The target is a 4-vinyl reductase (4VR) domain-containing protein from the Parcubacteria group.

Target sequence: MINKDYNPPTTSSPTKVGVPELENLMKIKGEVKGVVFQTDADYILKKEGEQGLKKLEKRIKELGYPIDYRKGKALDLHPIGLRVISLLLIKDTFDWSDEEIRNMGYTAPTTSFIVKLLMKFFVSFMKFMSVVPGYWEKHYTAGNLEAINLNDKTKDATLHLKDIKIHPLFCLYLEGYFERMYQFVVGKEGGCRETECMFKGDPYHEYVLKLKK

The starting binder is a 66-residue minibinder: MTKEELEAMSRDELISLLRRVIERYHREGKISESDLFDYDTILDFAEKGWISDEPIAEAIFLLIHR

Predicted complex (target, then binder):
């Protein structure tokens, strides 16, 4: 679902942090659970330390978008735009590459004790893929994530993220996130690559899940 | 509670118990906000019939004995 007032990036690059760009991002329709900021804080603390997180918090507050990464309520809803502003400022503040944003997404599932517990009981590839839409809905109030083209023998699958157009940096984050989730069920040889992207004119985002080798 | 006592409970009893323990432990500061999200997810999946009784009982057991 795309807010008609939101002006999405016209390309899959680059990031901008100026005031008009940030105001535009706040027009993205939909919300996200506050837990995402605590997950970001865990990664930031590991990579940049306490001083790095404080630097980020100060800078984003001075731009008018305060985020308390560690003390916020995990079940509270926040504008998706705030999630994107956070990613932009993380990347800009620490001068991180696109690959580092992807790696932040890849690392995120490992911070969840209960995600690992759920993977223990979702031993079936087919069962794991069946809850994909519901797991998206636990985090986001907009967009639809589907798992299709399932092959239980090869462990191939395709994910479609439809009805939401967030930001190219978030596409990178999700690619990493989906790869790590997939690896919990198929092992370290599981890979994920975005093959269709709404920022490149495609009708939805498509991620292909398959074993590397 | 023991693992055997949990395994003897009905699904509705397990869901009710999980909800009560989550709420109490969160109020008492015994679970982090990140863990709260995870347990809330397990509870939601249990209520929707997406997970069986065993993961629900395991979640309660681990929460109570951590």
């Amino acid at each position: 679902m795309i807010n008609k007032d939101y002006n999405p990036p016209t390309t899959s690059s680059p990031t901008k942090v100026g005031v008009p760009e940030l105001e535009n991002l706040m027009k993205i329709k939909g919300e996200v659970k506050g837990v995402v900021f605590q997950t970001d804080a865990d990664y930031i603390l590991k990579k940049e330390g306490e001083q790095g997180l404080k630097k980020l918090e100060k800078r984003i507050k001075e731009l008018g978008y305060p985020i308390d990464y560690r003390k916020g309520k995990a079940l509270d809803l926040h504008p998706i735009g705030l999630r994107v502003i956070s990613l932009l400022l993380i990347k800009d503040t620490f001068d991180w590459s696109d690959e580092e944003i992807r790696n932040m997404g890849y690392t995120a599932p490992t911070t969840s004790f209960i995600v690992k517990l759920l993977m223990k009981f979702f031993v079936s590839f087919m069962k794991f893929m069946s809850v994909v839409p519901g797991y998206w809905e636990k985090h986001y109030t907009a967009g639809n994530l589907e798992a299709i083209n399932l092959n239980d023998k090869t462990k191939d699958a395709t994910l479609h993220l439809k009805d939401i157009k967030i930001h190219p940096l978030f596409c990178l984050y999700l690619e990493g996130y989906f790869e790590r989730m997939y690896q919990f069920v198929v092992g370290k040889e599981g890979g994920c690559r975005e093959t269709e992207c709404m920022f490149k004119g495609d009708p939805y985002h498509e991620y292909v899940l398959k074993l590397k080798k | 509670m023991t693992k055997e006592e949990l395994e003897a409970m009905s699904r509705d009893e397990l869901i009710s118990l999980l909800r009560r323990v989550i709420e109490r432990y969160h109020r008492e500061g015994k679970i982090s906000e990140s863990d709260l999200f995870d347990y809330d997810t397990i509870l939601d999946f249990a209520e929707k019939g997406w997970i069986s009784d065993e993961p629900i009982a395991e979640a309660i057991f681990l929460l109570i004995h951590r």

The site is mostly helical. It combines target hydrophobic residues such as L75, I114, L117, F121 and V131 with polar ones such as S112 and K138. Every structure and outcome here is a computer prediction, never a measurement. Each round is compared with the parent sequence, the best design so far, and only improvements are carried forward.

## Round 1

Problem: Binder F37 rests against target K33, V35, L75, K138 and H139, binder Y39 against target F113, and binder E58 against target L117 and F121. What is the expected effect of F37→V/Y39→F/E58→F?

Solution: It is expected to diminish binding greatly, and no reliable pose emerges. Valine probably cannot fill the space of the F37 ring, though any of the substitutions could be responsible.

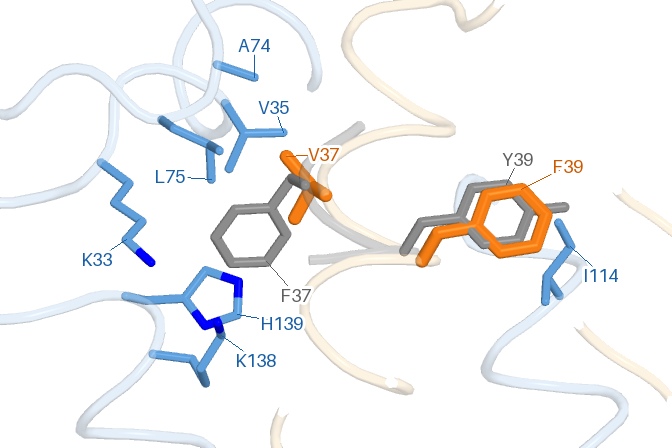
F37→V/Y39→F near target V35, L75, I114 and H139, with old side chains gray, new ones orange and target residues blue. Only one of the repeated predictions is pictured each time, with dashes for its possible hydrogen bonds; the text goes by what most predictions agree on, which may be fewer bonds.

## Round 2

Problem: Binder D38 hydrogen-bonds to target S112 and the I114 backbone, while binder F37 and E58 sit as before. How does F37→Y/D38→E/E58→D stack up against the parent sequence?

Solution: Far behind it in predicted binding, with no dependable placement. An added hydroxyl or a methylene more or less may upset a close fit, but the effects cannot be separated.

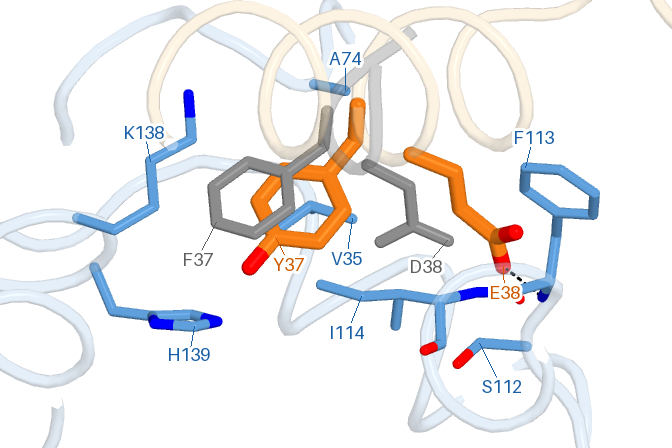
F37→Y/D38→E near target V35, S112, I114 and H139.

## Round 3

Problem: Binder S34, on helix 3, only grazes target V35, Q38 and A74. What's the verdict on S34→R?

Solution: Favorable: stronger predicted binding. Arginine lies against target T39 and T111 and hydrogen-bonds to both, including the T111 backbone. Its length likely reaches polar partners that serine cannot. R34 joins the parent sequence.

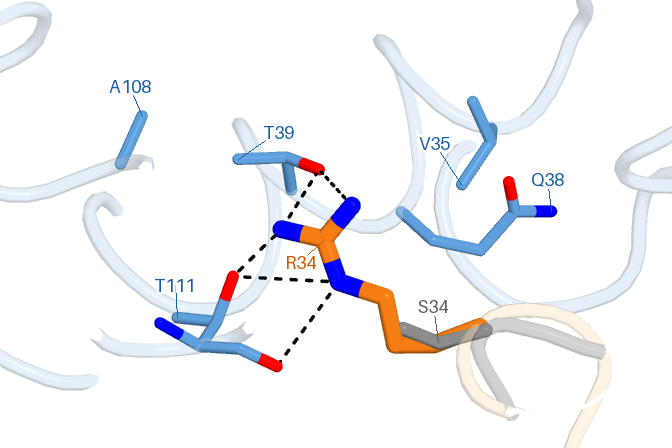
S34→R near target Q38, T39 and T111.

## Round 4

Problem: Binder E33 touches target K73 and hydrogen-bonds to the A74 backbone. Binder D44 touches target K138, and binder E54 target F121. Good or bad for binding: E33→P/D44→P/E54→A?

Solution: Very bad, by prediction. The pose shifts, P33 hardly reaches the target, and P44 and A54 make no lasting contact. Proline lacks a backbone NH and may distort helix 3, particularly at position 44.

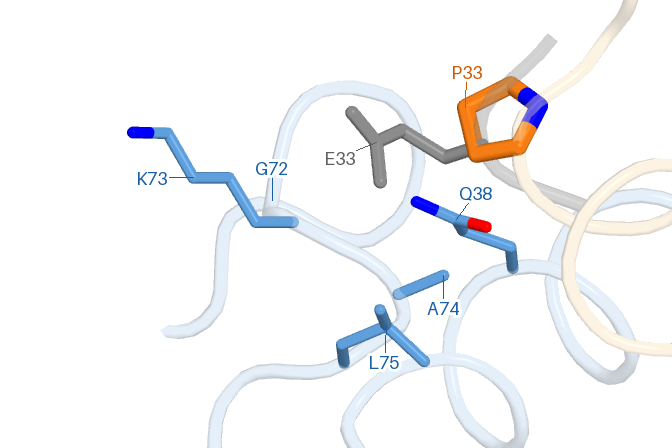
E33→P near target K73, A74 and L75.

## Round 5

Problem: Binder D38 now hydrogen-bonds to target S112 and the F113 backbone. Binder E58 lies on target L117 and F121 and forms a salt bridge with K120. What should D38→R/E58→D do?

Solution: It is expected to diminish binding sharply, leaving no credible pose. Arginine may crowd the target around S112, and aspartate may be too short to replace E58.

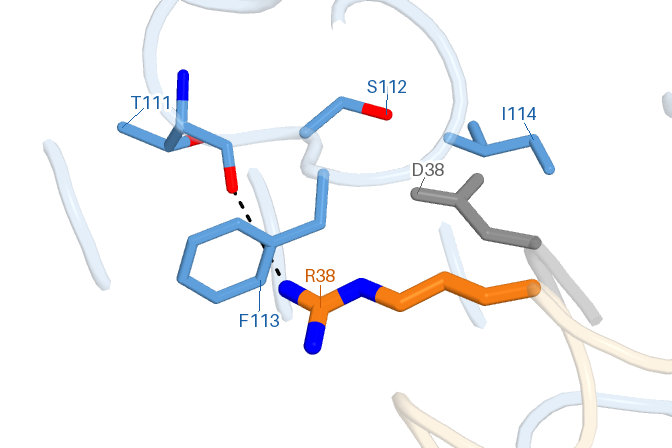
D38→R near target S112, F113 and I114.

## Round 6

Problem: Binder F45 covers target V131, G134 and Y135. Binder I51 meets target F122, and binder A59 skims target L117. How does F45→L/I51→L/A59→L compare with the parent sequence?

Solution: It falls behind in predicted binding. L45 touches target F122 and V131 but gives up G134 and Y135, while L51 and L59 find nothing new. Losing the broad aromatic face is a plausible cause.

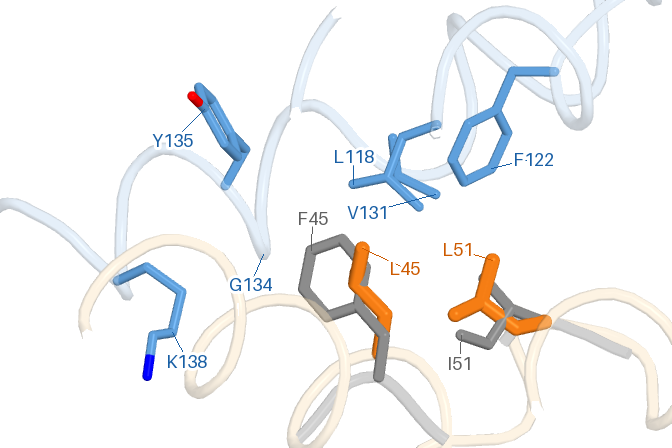
F45→L/I51→L near target F122, V131 and Y135.

## Round 7

Problem: Binder Y39 leans on target F113, and binder F45 on target V131, G134 and Y135. What's the verdict on Y39→N/F45→M?

Solution: Strongly unfavorable: much weaker predicted binding. The pose moves, N39 meets target I114 instead, and binder D38 loses its bond to target S112. M45 still reaches target V131 and Y135, so contact alone may not replace the shape of a ring.

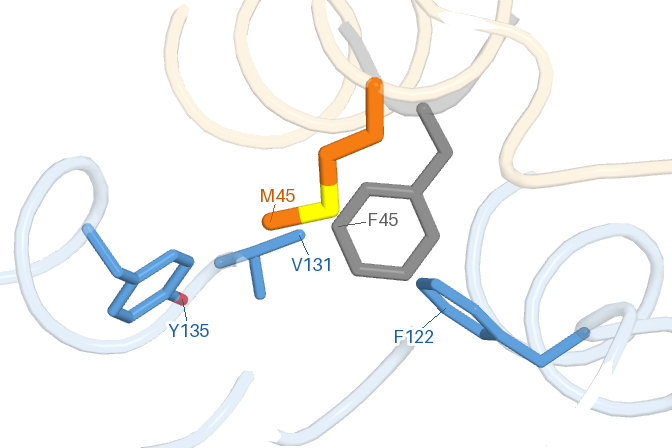
F45→M near target F122, V131 and Y135, with the old binder superimposed on the new pose.

## Round 8

Problem: Binder I42 contacts target F113, I114 and L117. Binder W50, in a loop, touches target G134, and binder P55 target F121. Good or bad: I42→V/W50→V/P55→A?

Solution: Good for predicted binding. V42 meets target L118, and A55 keeps F121. V50 nestles against target F122, K127 and V131 and makes a backbone-to-backbone hydrogen bond with V123. Smaller side chains may let the loop settle closer, though no substitution earns the credit alone. All three enter the parent sequence.

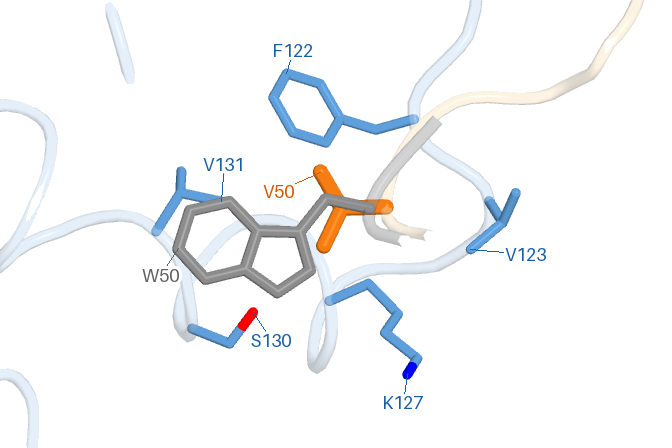
W50→V near target F122, V123, K127 and V131, with the old binder superimposed on the new pose.

## Round 9

Problem: Binder D40 brushes target K138, and binder K48 has no stable partner. What is the expected effect of D40→S/K48→N?

Solution: Essentially no effect on binding is expected. S40 hydrogen-bonds to target K138, binder D44 gains a salt bridge to that lysine, and N48 touches target V131. The contacts do not explain the lack of gain, and the parent sequence stays.

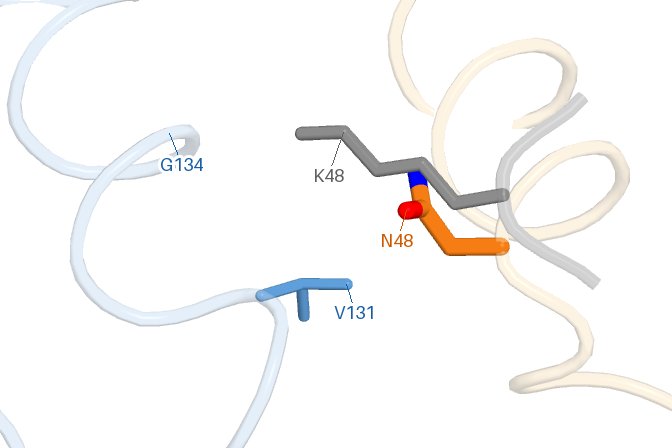
K48→N near target V131 and G134.

## Round 10

Problem: Binder E33 hydrogen-bonds to the backbone of target A74 and L75, binder D38 bonds to target S112, and binder F45 contacts target L118, F122, V131 and Y135. How does E33→D/D38→I/F45→L stack up?

Solution: Far behind the parent sequence in predicted binding. D33 loses its backbone bonds, I38 scarcely reaches target S112, and L45 keeps only target V131. Lost reach and lost hydrophobic coverage probably add up.

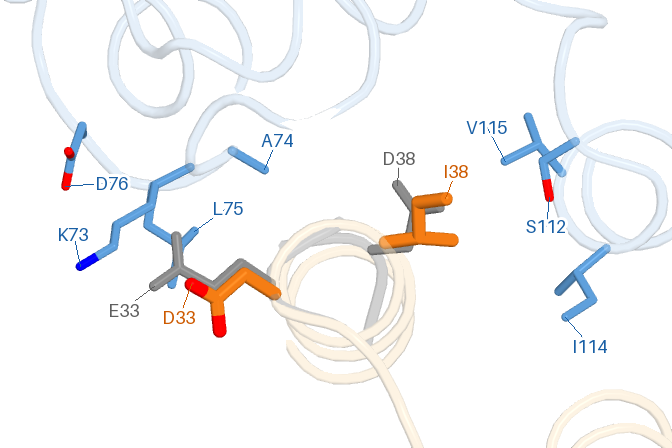
E33→D/D38→I near target A74, L75, S112 and I114.

## Round 11

Problem: Binder E33 bonds to the target backbone at A74 and L75, and binder V50 does so at V123. Binder I51 contacts target L118, F121 and F122. What's the verdict on E33→L/V50→F/I51→M?

Solution: Unfavorable: far weaker predicted binding. L33 cannot make glutamate's hydrogen bonds. F50 keeps valine's packing partners but loses the V123 bond, and M51 retains only target L118. Binder S52 also loses its backbone bond to target F121, suggesting that bulk displaces the loop.

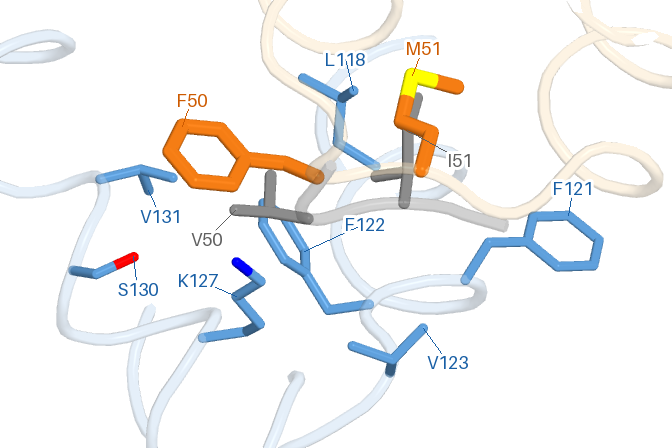
V50→F/I51→M near target L118, F121, F122 and V123.

## Round 12

Problem: Binder K48 still lacks a regular partner, and binder A55, on helix 4, touches target F121. Good or bad: K48→N/A55→G?

Solution: Good, the prediction says. N48 meets target V131, G55 only grazes target L117 and F121, and binder D40 gains a salt bridge to target K138. Since N48 brought no net gain in round 9, glycine may be helping, perhaps by making room for F121. Both substitutions pass into the parent sequence.

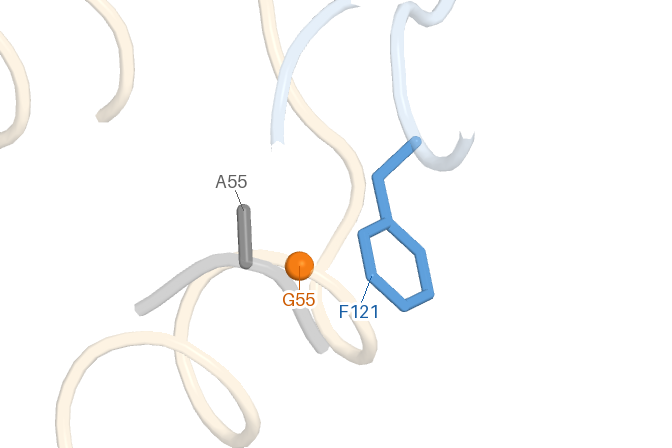
A55→G near target F121.

## Round 13

Problem: Binder E28, on helix 2, has no persistent target contact, and binder G55 skims target L117 and F121. What should E28→S/G55→A do?

Solution: It is expected to diminish binding. S28 stays clear of the target. A55 presses on target F121, while binder A59 loses target L117. The methyl group may hold helix 4 away.

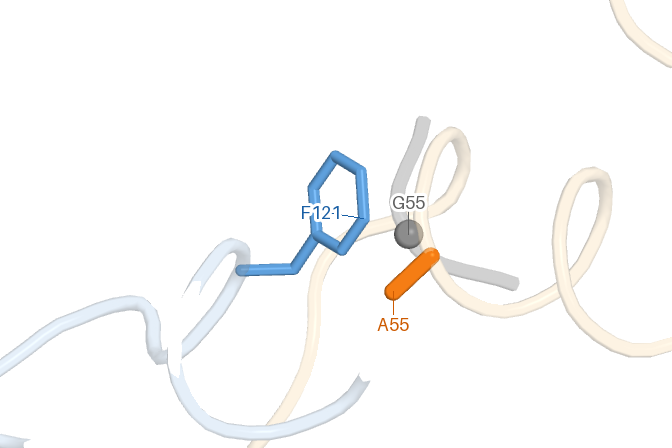
G55→A near target F121.

## Round 14

Problem: Binder T2 makes no lasting target contact, and binder G55 again skims target L117 and F121. Where does T2→S/G55→A stand against the parent sequence?

Solution: Behind it in predicted binding. S2 gains no partner, and A55 again meets target F121. The same result with a different companion outside the interface points to alanine as the likely cause.

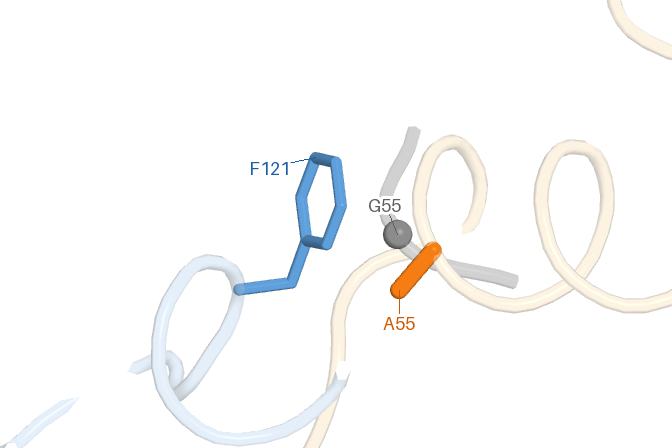
G55→A beside target F121.

## Round 15

Problem: Binder D38 hydrogen-bonds to target S112 and touches F113 and I114. What's the verdict on D38→S?

Solution: Indifferent: no real change in predicted binding, so D38 stays. Serine keeps only target F113, suggesting that neither the charge nor the S112 bond is essential. Size may matter more, since the larger glutamate, arginine and isoleucine all appear in poorer variants, though never alone.

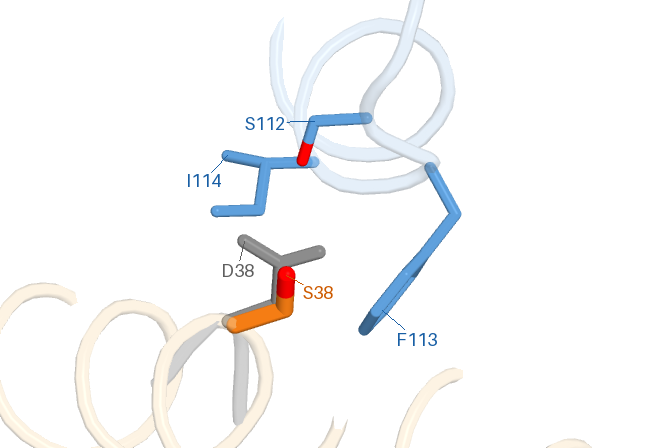
D38→S near target S112, F113 and I114.

## Round 16

Problem: Binder R34 now touches target Q38, forms a salt bridge with target D42 and hydrogen-bonds to target T111. Binder G55 lightly meets target L117 and F121. Good or bad: R34→K/G55→L?

Solution: Very bad for predicted binding. K34 preserves the salt bridge and hydrogen bond. L55 presses against target L117 and F121, while binder E33 loses target L75. Crowding at position 55 would fit the alanine results, although lysine may share the blame.

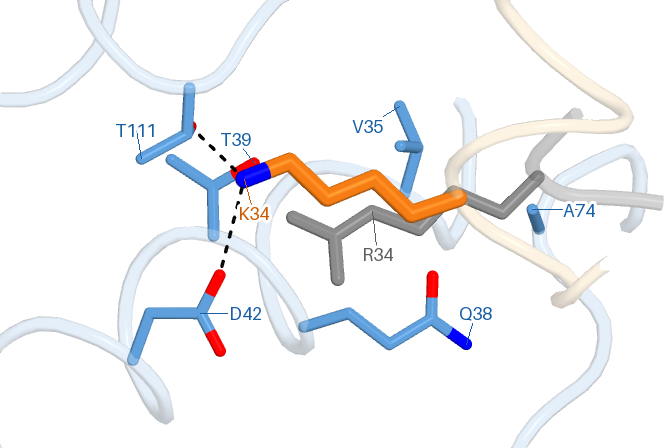
R34→K near target Q38, D42 and T111.

## What this target wants

The best design comes from round 12 and carries S34→R/I42→V/K48→N/W50→V/P55→G. It is predicted to bind far better than the start, with a confidently modelled interface.

Final sequence: MTKEELEAMSRDELISLLRRVIERYHREGKISERDLFDYDTVLDFAENGVISDEGIAEAIFLLIHR

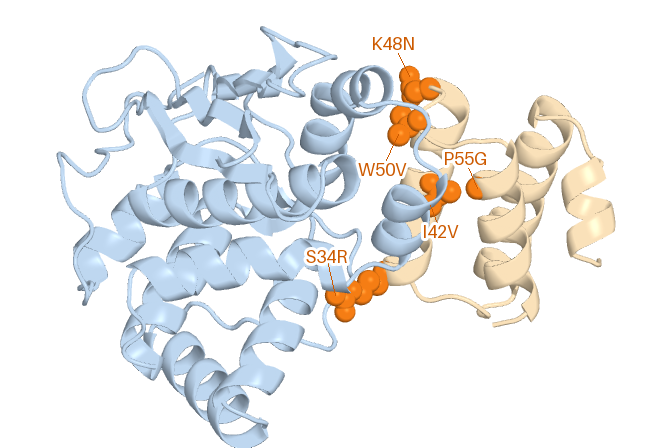
The final complex, with the target pale blue, the binder pale orange and side chains that differ from the start as orange spheres.

On binder helix 3, the predictions favor long polar side chains at 33 and 34: glutamate reaching the target backbone at A74 and L75, and arginine reaching target D42 and T111. They favor aromatics at binder 37, 39 and 45, against target L75 and H139, F113, and V131 and Y135 respectively, although none is tested alone. Binder 38 accepts a small polar residue, and binder D40 and D44 pair with target K138.

Elsewhere, the predictions favor compact side chains. Binder V42 fits against target F113 and L117, and binder N48 against target V131. The binder's V50–I51–S52 loop makes backbone bonds to target V123 and F121, and binder G55 appears to leave room for F121, with binder E58 alongside.

The predictions argue against prolines in helix 3, replacing its aromatics, shortening E33 or E58, and adding bulk at binder 38, 50 or 55. Most of these warnings rest on combined substitutions, and the preference for glycine at 55 is the best supported.